A phenylalanine on a helix of glutathione S-transferase from Actinomycetes sat at the centre of this binding site, surrounded by all three complementarity-determining loops (CDRs) of a nanobody and part of its framework.

Target sequence: MTSILHLARLHDWTAALTNPLGYQISTRGATLNETGFIHGSTAAQLPVVAEFLYTGDPAELVVLVVDLTAVDAAGTEVKWEDGGAGELYPHIYGPITAAMVKAALPAGFDGAHFQMPDLTGLGVLNNPPQQLG

Starting nanobody: EVQVVESGGGLVQPGGSLRLSCAASGFSSSTIIIAMGWYRQAPGNQHERVAIITEDGATAYPDSVKGRFTISRDNAKNTGYLQMNSLKSEDTAVYYCATGLFSPRRGFGLYWGQGTQVTVSS

In silico complex, binder last:
């Protein structure tokens, strides 16, 4: 089973568990409604994204491991789109629900460096699918 | 087209100082620079993160440069700066600016410059 990652504030994820509309934060400071999608990452992509979006944020963070099979089963589209300089990022075109999330793993910074949680056995993509021109 | 251009690199003696600049352009007025960062790469090494500054002024540095390097930004000019003091031979690298942009239609995007060489040599 293939998974992608989304970095969330713990409070936002916890609030979403009782929200019938699900989790709707795309990135720090931007919602699903504003952008049309929730920004996701591969394992290799997430540390830099975390550094740019969450440096200095006092909130506790969680890495959501999003099961792409469950996303598809919910009828939610995931598009691999240019997230800067031709690098593809997975964009989730709908809310994230609890049924889509295999794990919510605590995460944080050690100084300037984002510390990835242990992703073993969760089927997380390390790199974007190869782009065909 | 989004462009990120570094400048200010060069040759300096140990203990010296340099100031790098990073100019970002090619995006609409609705686009926000969420963060600017500096990364460096010496031959045969992985990229090392050396500084980041967010739109609200929060900064972070690894221990290897903390106290010697200072990142800043001028939001009116869409330009970031890295002041590098007390330079050591270990600081020799190509320095890359990275800029995180957000816009309503594109969401978050990450853009890199082509790099500027810093050489610390006696």

In the starting model, that residue, target Phe52, touched binder Ala35, Tyr39, Ile52, Ala98, Phe108 and Leu110. Beside it, target Glu51 formed a hydrogen bond with binder Tyr39 and a salt bridge with binder Arg49.

All structures and binding effects here came from computation, not experiment. Numbering runs sequentially along each chain, without an antibody scheme. Each nanobody mutant was made from, and compared with, the best design so far: the incumbent.

## Mutant 1: across the three loops

Ala35 to Tyr, Ile52 to Ser, Pro104 to Ile and Leu110 to Gln were together predicted to diminish binding greatly. The original residues at 35, 52 and 110 all lay against target Phe52, and Leu110 also made a backbone hydrogen bond to target Gly83. The mutant could not be placed reliably. Crowding the ring while making two of its hydrophobic neighbours polar was a plausible cause.

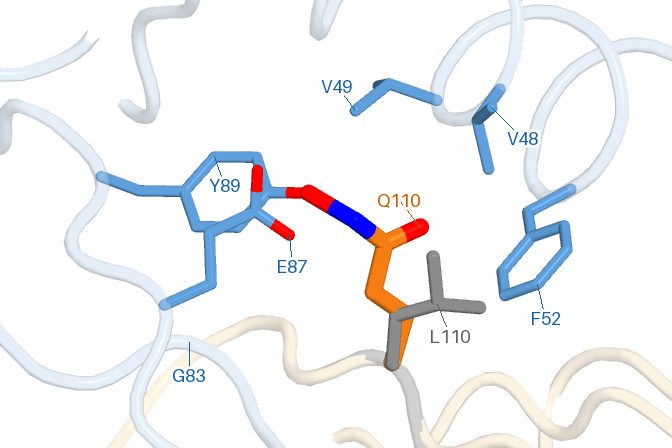
Leu110 to Gln near target Val48, Phe52 and Gly83, with the old side chain gray, the new one orange and target residues blue. Throughout, dashed lines are the polar contacts of just the one model drawn; the description keeps to bonds found in a majority of the models.

## Mutant 2: CDR2 and CDR3

With Asp56 to Glu, Phe102 to Leu and Gly109 to Ser, predicted affinity increased sharply. Binder Glu56 kept the salt bridge to target Arg28. Position 102 moved from target Ala30 and Thr35 to Gly29, while Ser109 rested against target Gly83, which glycine had only grazed. Binder Arg106 also gained a hydrogen bond to the backbone of target Asp82. CDR3 may have fitted these loops more closely, though no mutation was isolated. All three were carried forward.

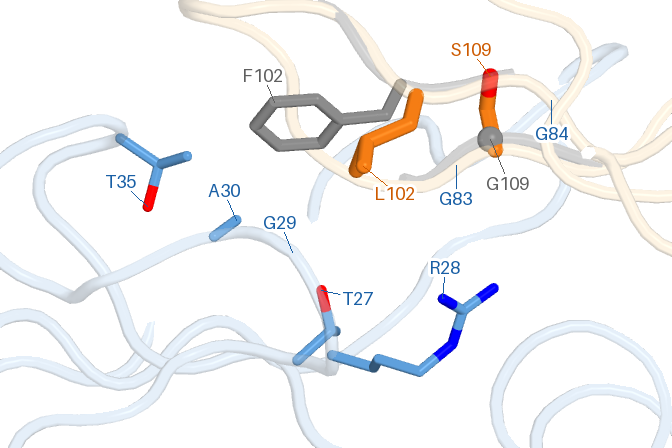
Phe102 to Leu and Gly109 to Ser, with target Gly29, Ala30, Thr35 and Gly83.

## Mutant 3: CDR1 and CDR2

Met36 to Trp, Ala60 to Ile and Tyr61 to Phe decreased predicted affinity. Ile60 kept alanine's contact with target Ala112 and added Thr55, while binder positions 36 and 61 remained marginal to the interface. These contacts did not explain the decline.

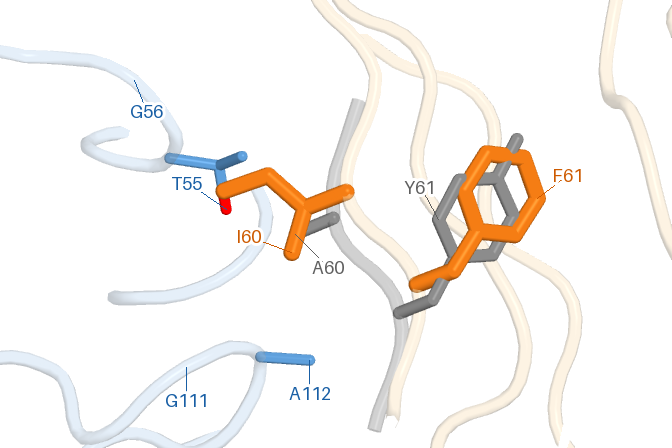
Ala60 to Ile and Tyr61 to Phe beside target Thr55 and Ala112.

## Mutant 4: position 36

Met36 to Ile, in CDR1, left predicted affinity about the same, and the incumbent stayed. Both hydrophobic residues only brushed target Phe52.

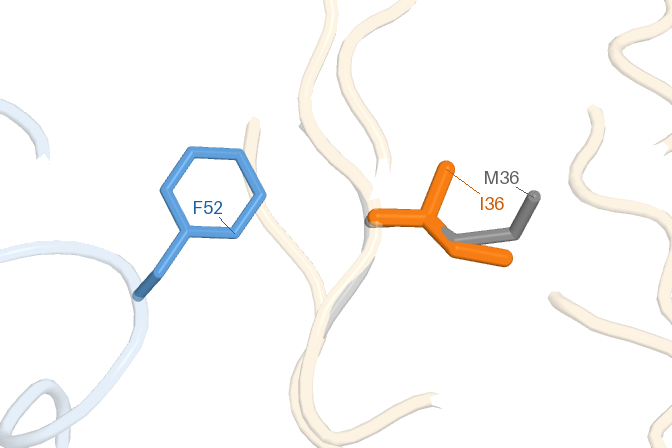
Met36 to Ile with target Phe52.

## Mutant 5: mostly CDR2

Ile52 to Arg, Ala60 to Leu, Tyr61 to Ile and Leu102 to Met were predicted to diminish binding. Binder Arg52 hydrogen-bonded to the backbone of target Glu51 but gave up isoleucine's packing against target Phe52. Leu60 added contact with target Thr55, whereas Ile61 drifted from target Ala112 and Met102 only skimmed the target's Gly29 loop. Binder Tyr39 lost its hydrogen bond, Thr54 its packing and Glu56 its salt bridge, suggesting a broadly disturbed fit.

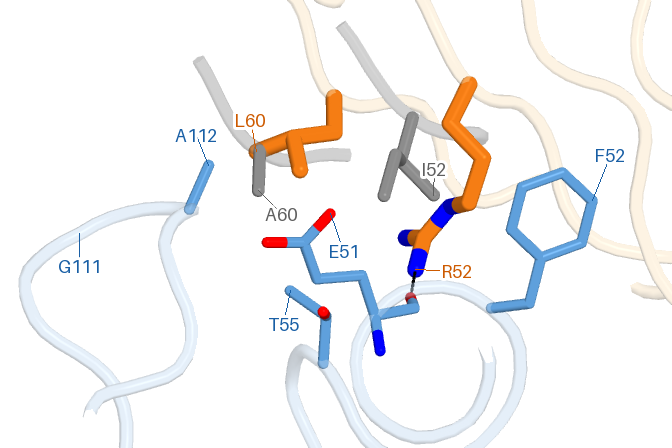
Ile52 to Arg and Ala60 to Leu near target Glu51, Phe52, Thr55 and Ala112.

## Mutant 6: position 103

Ser103 to Asp, in CDR3, made little difference to predicted binding and was not kept. Serine had no stable target contact, and aspartate merely grazed target Thr35. The binder's Glu56 salt bridge and Arg106 hydrogen bond both disappeared, suggesting that neither was essential.

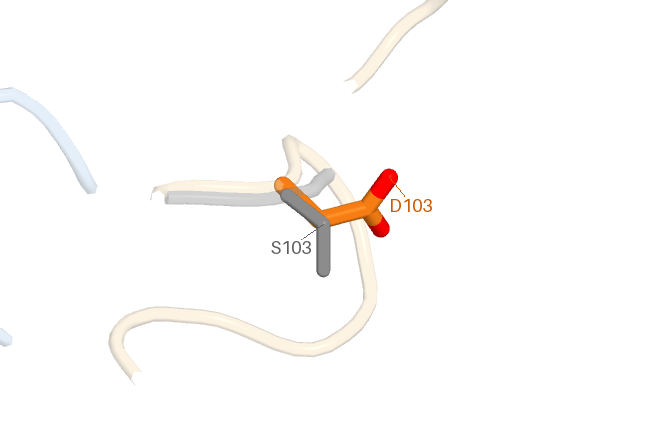
Ser103 to Asp, with no target residue near enough to draw.

## Mutant 7: along CDR3

Predicted affinity decreased steeply with Gly100 to Lys, Phe108 to Ile, Ser109 to Thr and Tyr111 to Ser. Binder Phe108 had nestled among target His39, Val49, Phe52 and Leu53, while Ser109 and Tyr111 covered target Gly83 through Ala85. No dependable binding geometry emerged. Removing two aromatic rings, or inserting lysine close to target Phe52, could have been responsible.

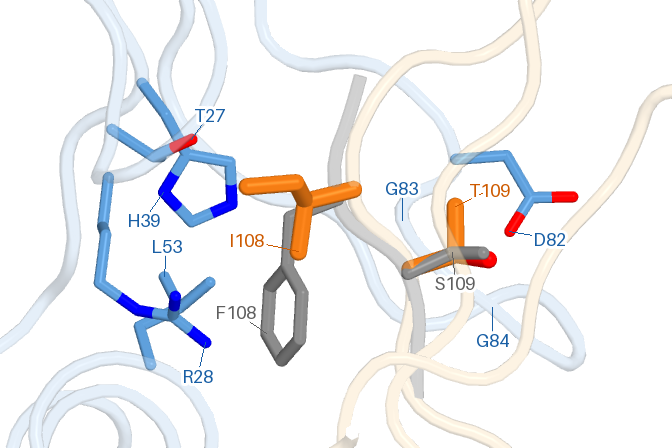
Phe108 to Ile and Ser109 to Thr, laid onto the earlier design's pose near target His39, Leu53 and Gly83.

## Mutant 8: CDR1 and CDR3

Gly37 to Met, Ala98 to Val and Arg106 to Ile were predicted to diminish binding severely. Met37 gained packing against target Glu51 and Phe52, and Val98 still touched that ring, but binder Tyr39, Arg49 and Ile52 each lost a contact. Ile106 also lacked arginine's hydrogen bond to target Asp82. Extra bulk at the centre may have displaced established partners, outweighing the new contacts.

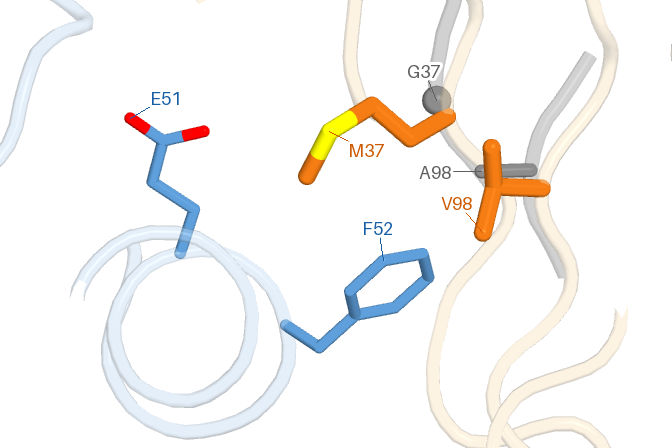
Gly37 to Met and Ala98 to Val beside target Glu51 and Phe52.

## Mutant 9: position 34

Ile34 to Thr, in CDR1, decreased predicted affinity. Threonine retained contact with target Leu53 and hydrogen-bonded to the backbone of target Phe52, but lost target Arg28. Binder Arg49 switched its hydrogen bond from target His113 to Ala112, and binder Ser109 lost its packing. The new bond apparently did not repay these changes, perhaps because a polar group must shed water to form one.

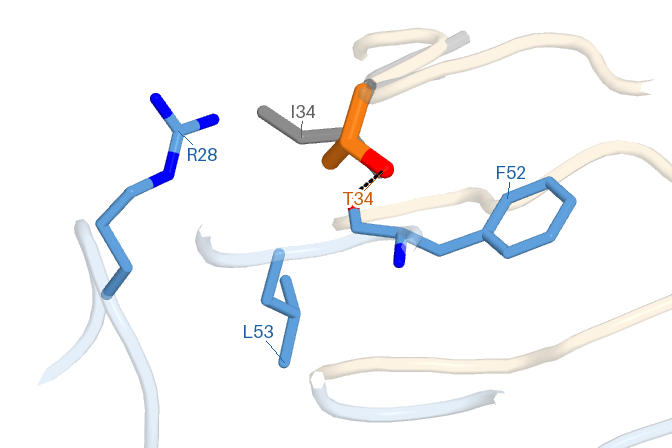
Ile34 to Thr with target Arg28, Phe52 and Leu53.

## Mutant 10: both flanks of CDR3

Thr99 to Leu, Phe108 to Asn, Ser109 to Tyr and Leu110 to Asp brought a large decrease in predicted affinity. The modelled complex was too uncertain to assign contacts. Binder Phe108 and Leu110 had covered a hydrophobic patch formed by target Val48, Val49, Phe52 and Leu53, which probably suited an amide and a charged carboxylate poorly.

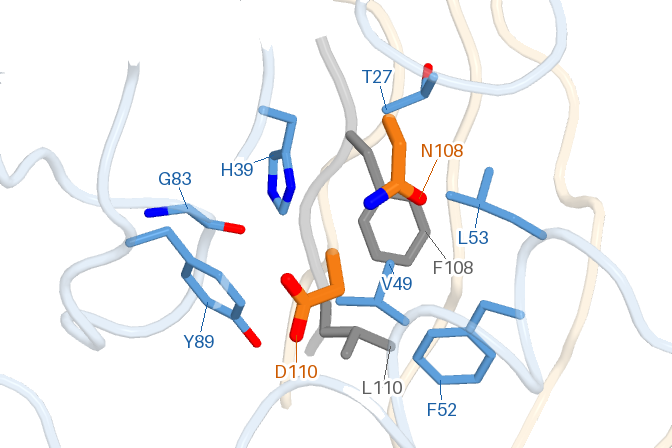
Phe108 to Asn and Leu110 to Asp near target His39, Val49, Phe52 and Leu53.

## Mutant 11: all three loops

Met36 to Ile, Tyr61 to Glu, Ser103 to Asp and Pro104 to Lys were predicted to boost binding, and this mutant became the incumbent. Where proline had scarcely reached the target, Lys104 formed a salt bridge with target Glu34 and a hydrogen bond to the backbone of target Gly29. The other mutated residues stayed peripheral, while binder Ile34 lost contact with target Leu53 and binder Arg106 lost its hydrogen bond. Ile36 and Asp103 had each been neutral alone, making lysine the likeliest contributor, although it was never tested separately.

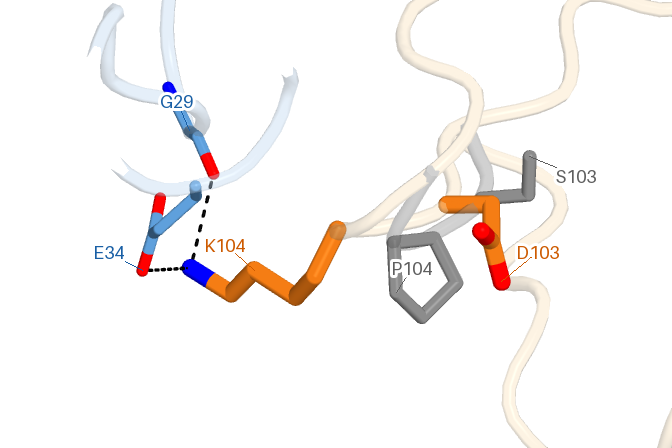
Pro104 to Lys and Ser103 to Asp with target Gly29 and Glu34.

## Mutant 12: position 100

Gly100 to Tyr, in CDR3, was predicted to diminish binding drastically. Glycine had lightly touched target Phe52, and the mutant found no convincing placement. There was probably no room for a large ring so near the centre.

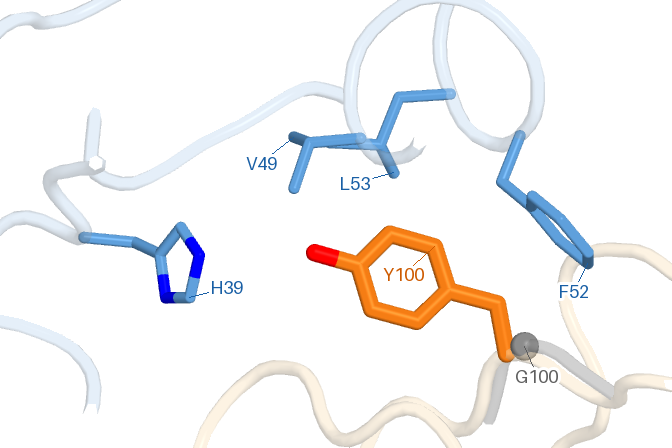
Gly100 to Tyr among target His39, Val49, Phe52 and Leu53.

## Mutant 13: position 99

After Thr99 to Met, predicted affinity was essentially unchanged, so threonine stayed. Both residues made only glancing contact with target Phe52. This CDR3 side chain may have pointed away from the interface, leaving room for something longer.

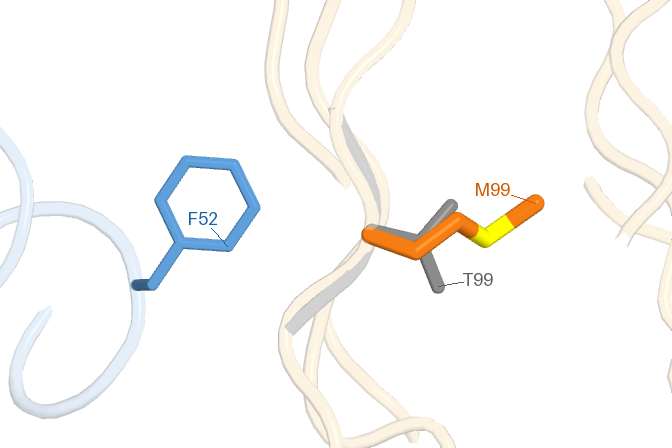
Thr99 to Met beside target Phe52.

## Mutant 14: three CDR3 positions

Thr99 to Tyr, Arg105 to Ser and Phe108 to His greatly decreased predicted affinity. Positions 99 and 105 kept their faint contacts. His108 still touched target His39 and Leu53 and gained a hydrogen bond to target Thr27, but lost target Val49 and Phe52. The smaller, more polar ring seemed a poor match for that hydrophobic helix, though the other mutations could have contributed.

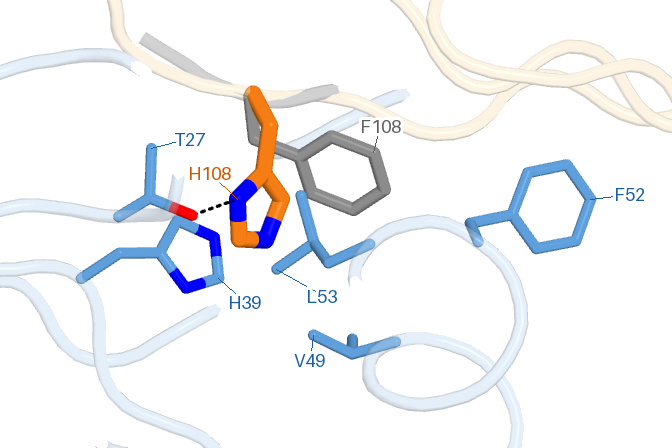
Phe108 to His with target Thr27, His39, Val49, Phe52 and Leu53.

## Mutant 15: the ends and middle of CDR3

Ala98 to Lys, Asp103 to Pro and Tyr111 to Asn were predicted to diminish binding substantially. Lys98 took alanine's place against target Phe52, putting a long, charged residue beside a nonpolar ring. Asn111 hardly reached target Gly84 and Ala85, which tyrosine had covered. Pro103 made no lasting contact and may have reshaped the loop, since binder Leu102 lost its packing and Lys104 its salt bridge.

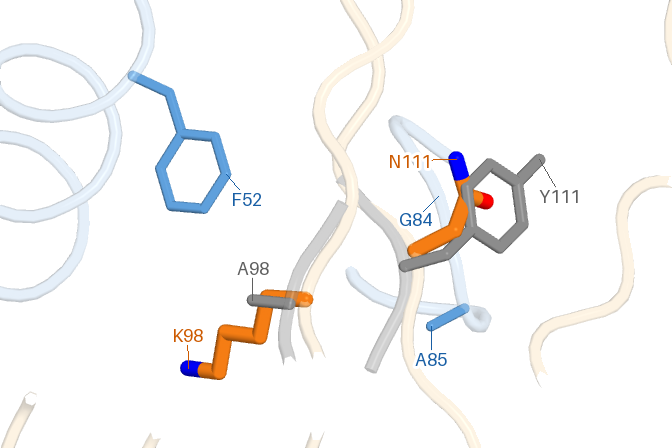
Tyr111 to Asn and Ala98 to Lys near target Phe52, Gly84 and Ala85.

## Mutant 16: position 52

Ile52 to Met, in CDR2, increased predicted affinity and was kept. Methionine preserved packing against target Glu51 and Phe52 while giving up Thr55. The contacts alone did not explain the gain, but a flexible, unbranched side chain may have fitted the ring more comfortably.

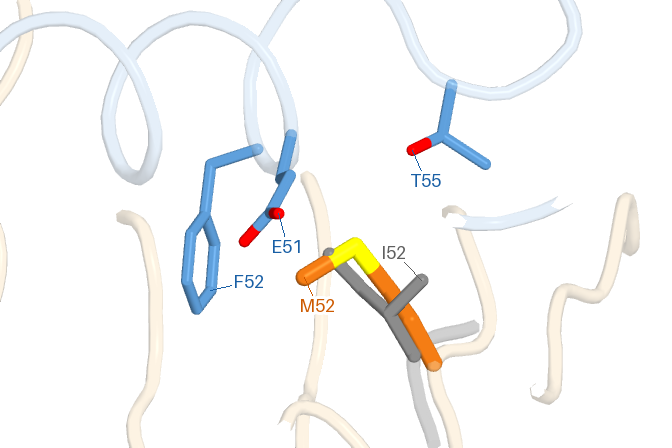
Ile52 to Met beside target Glu51, Phe52 and Thr55.

## The final design and the target's preferences

Mutant 16 was the best design overall, with predicted affinity far above the start. It carried Ile36, Met52, Glu56, Glu61, Leu102, Asp103, Lys104 and Ser109.

Final nanobody: EVQVVESGGGLVQPGGSLRLSCAASGFSSSTIIIAIGWYRQAPGNQHERVAMITEEGATAEPDSVKGRFTISRDNAKNTGYLQMNSLKSEDTAVYYCATGLLDKRRGFSLYWGQGTQVTVSS

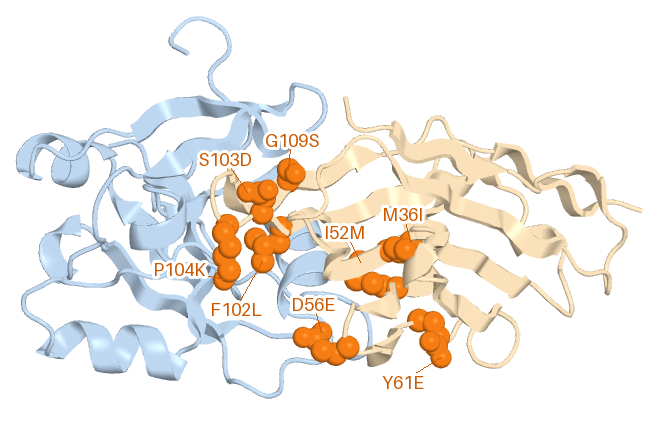
The final complex, with the target pale blue, the binder pale orange and side chains that differ from the start as orange spheres.

The predictions favored a close, largely hydrophobic enclosure of target Phe52. On the binder, that meant Phe108 and Leu110 against the helix, methionine at 52, Tyr39 bonded to target Glu51, and small residues at 35, 37, 98 and 100. Nearby, isoleucine was preferred to threonine at 34. Single mutations supported the preferences at 34, 52 and 100; the rest were inferred from contacts or combined mutations.

Around that core, the favored designs placed Lys104 by target Glu34, Leu102 by target Gly29, and Ser109 and Tyr111 along target Gly83 to Ala85. Binder positions 36, 99 and 103 each tolerated a substitution. The predictions argued against crowding the central ring, making its hydrophobic partners polar or charged, and trading established packing for a new hydrogen bond.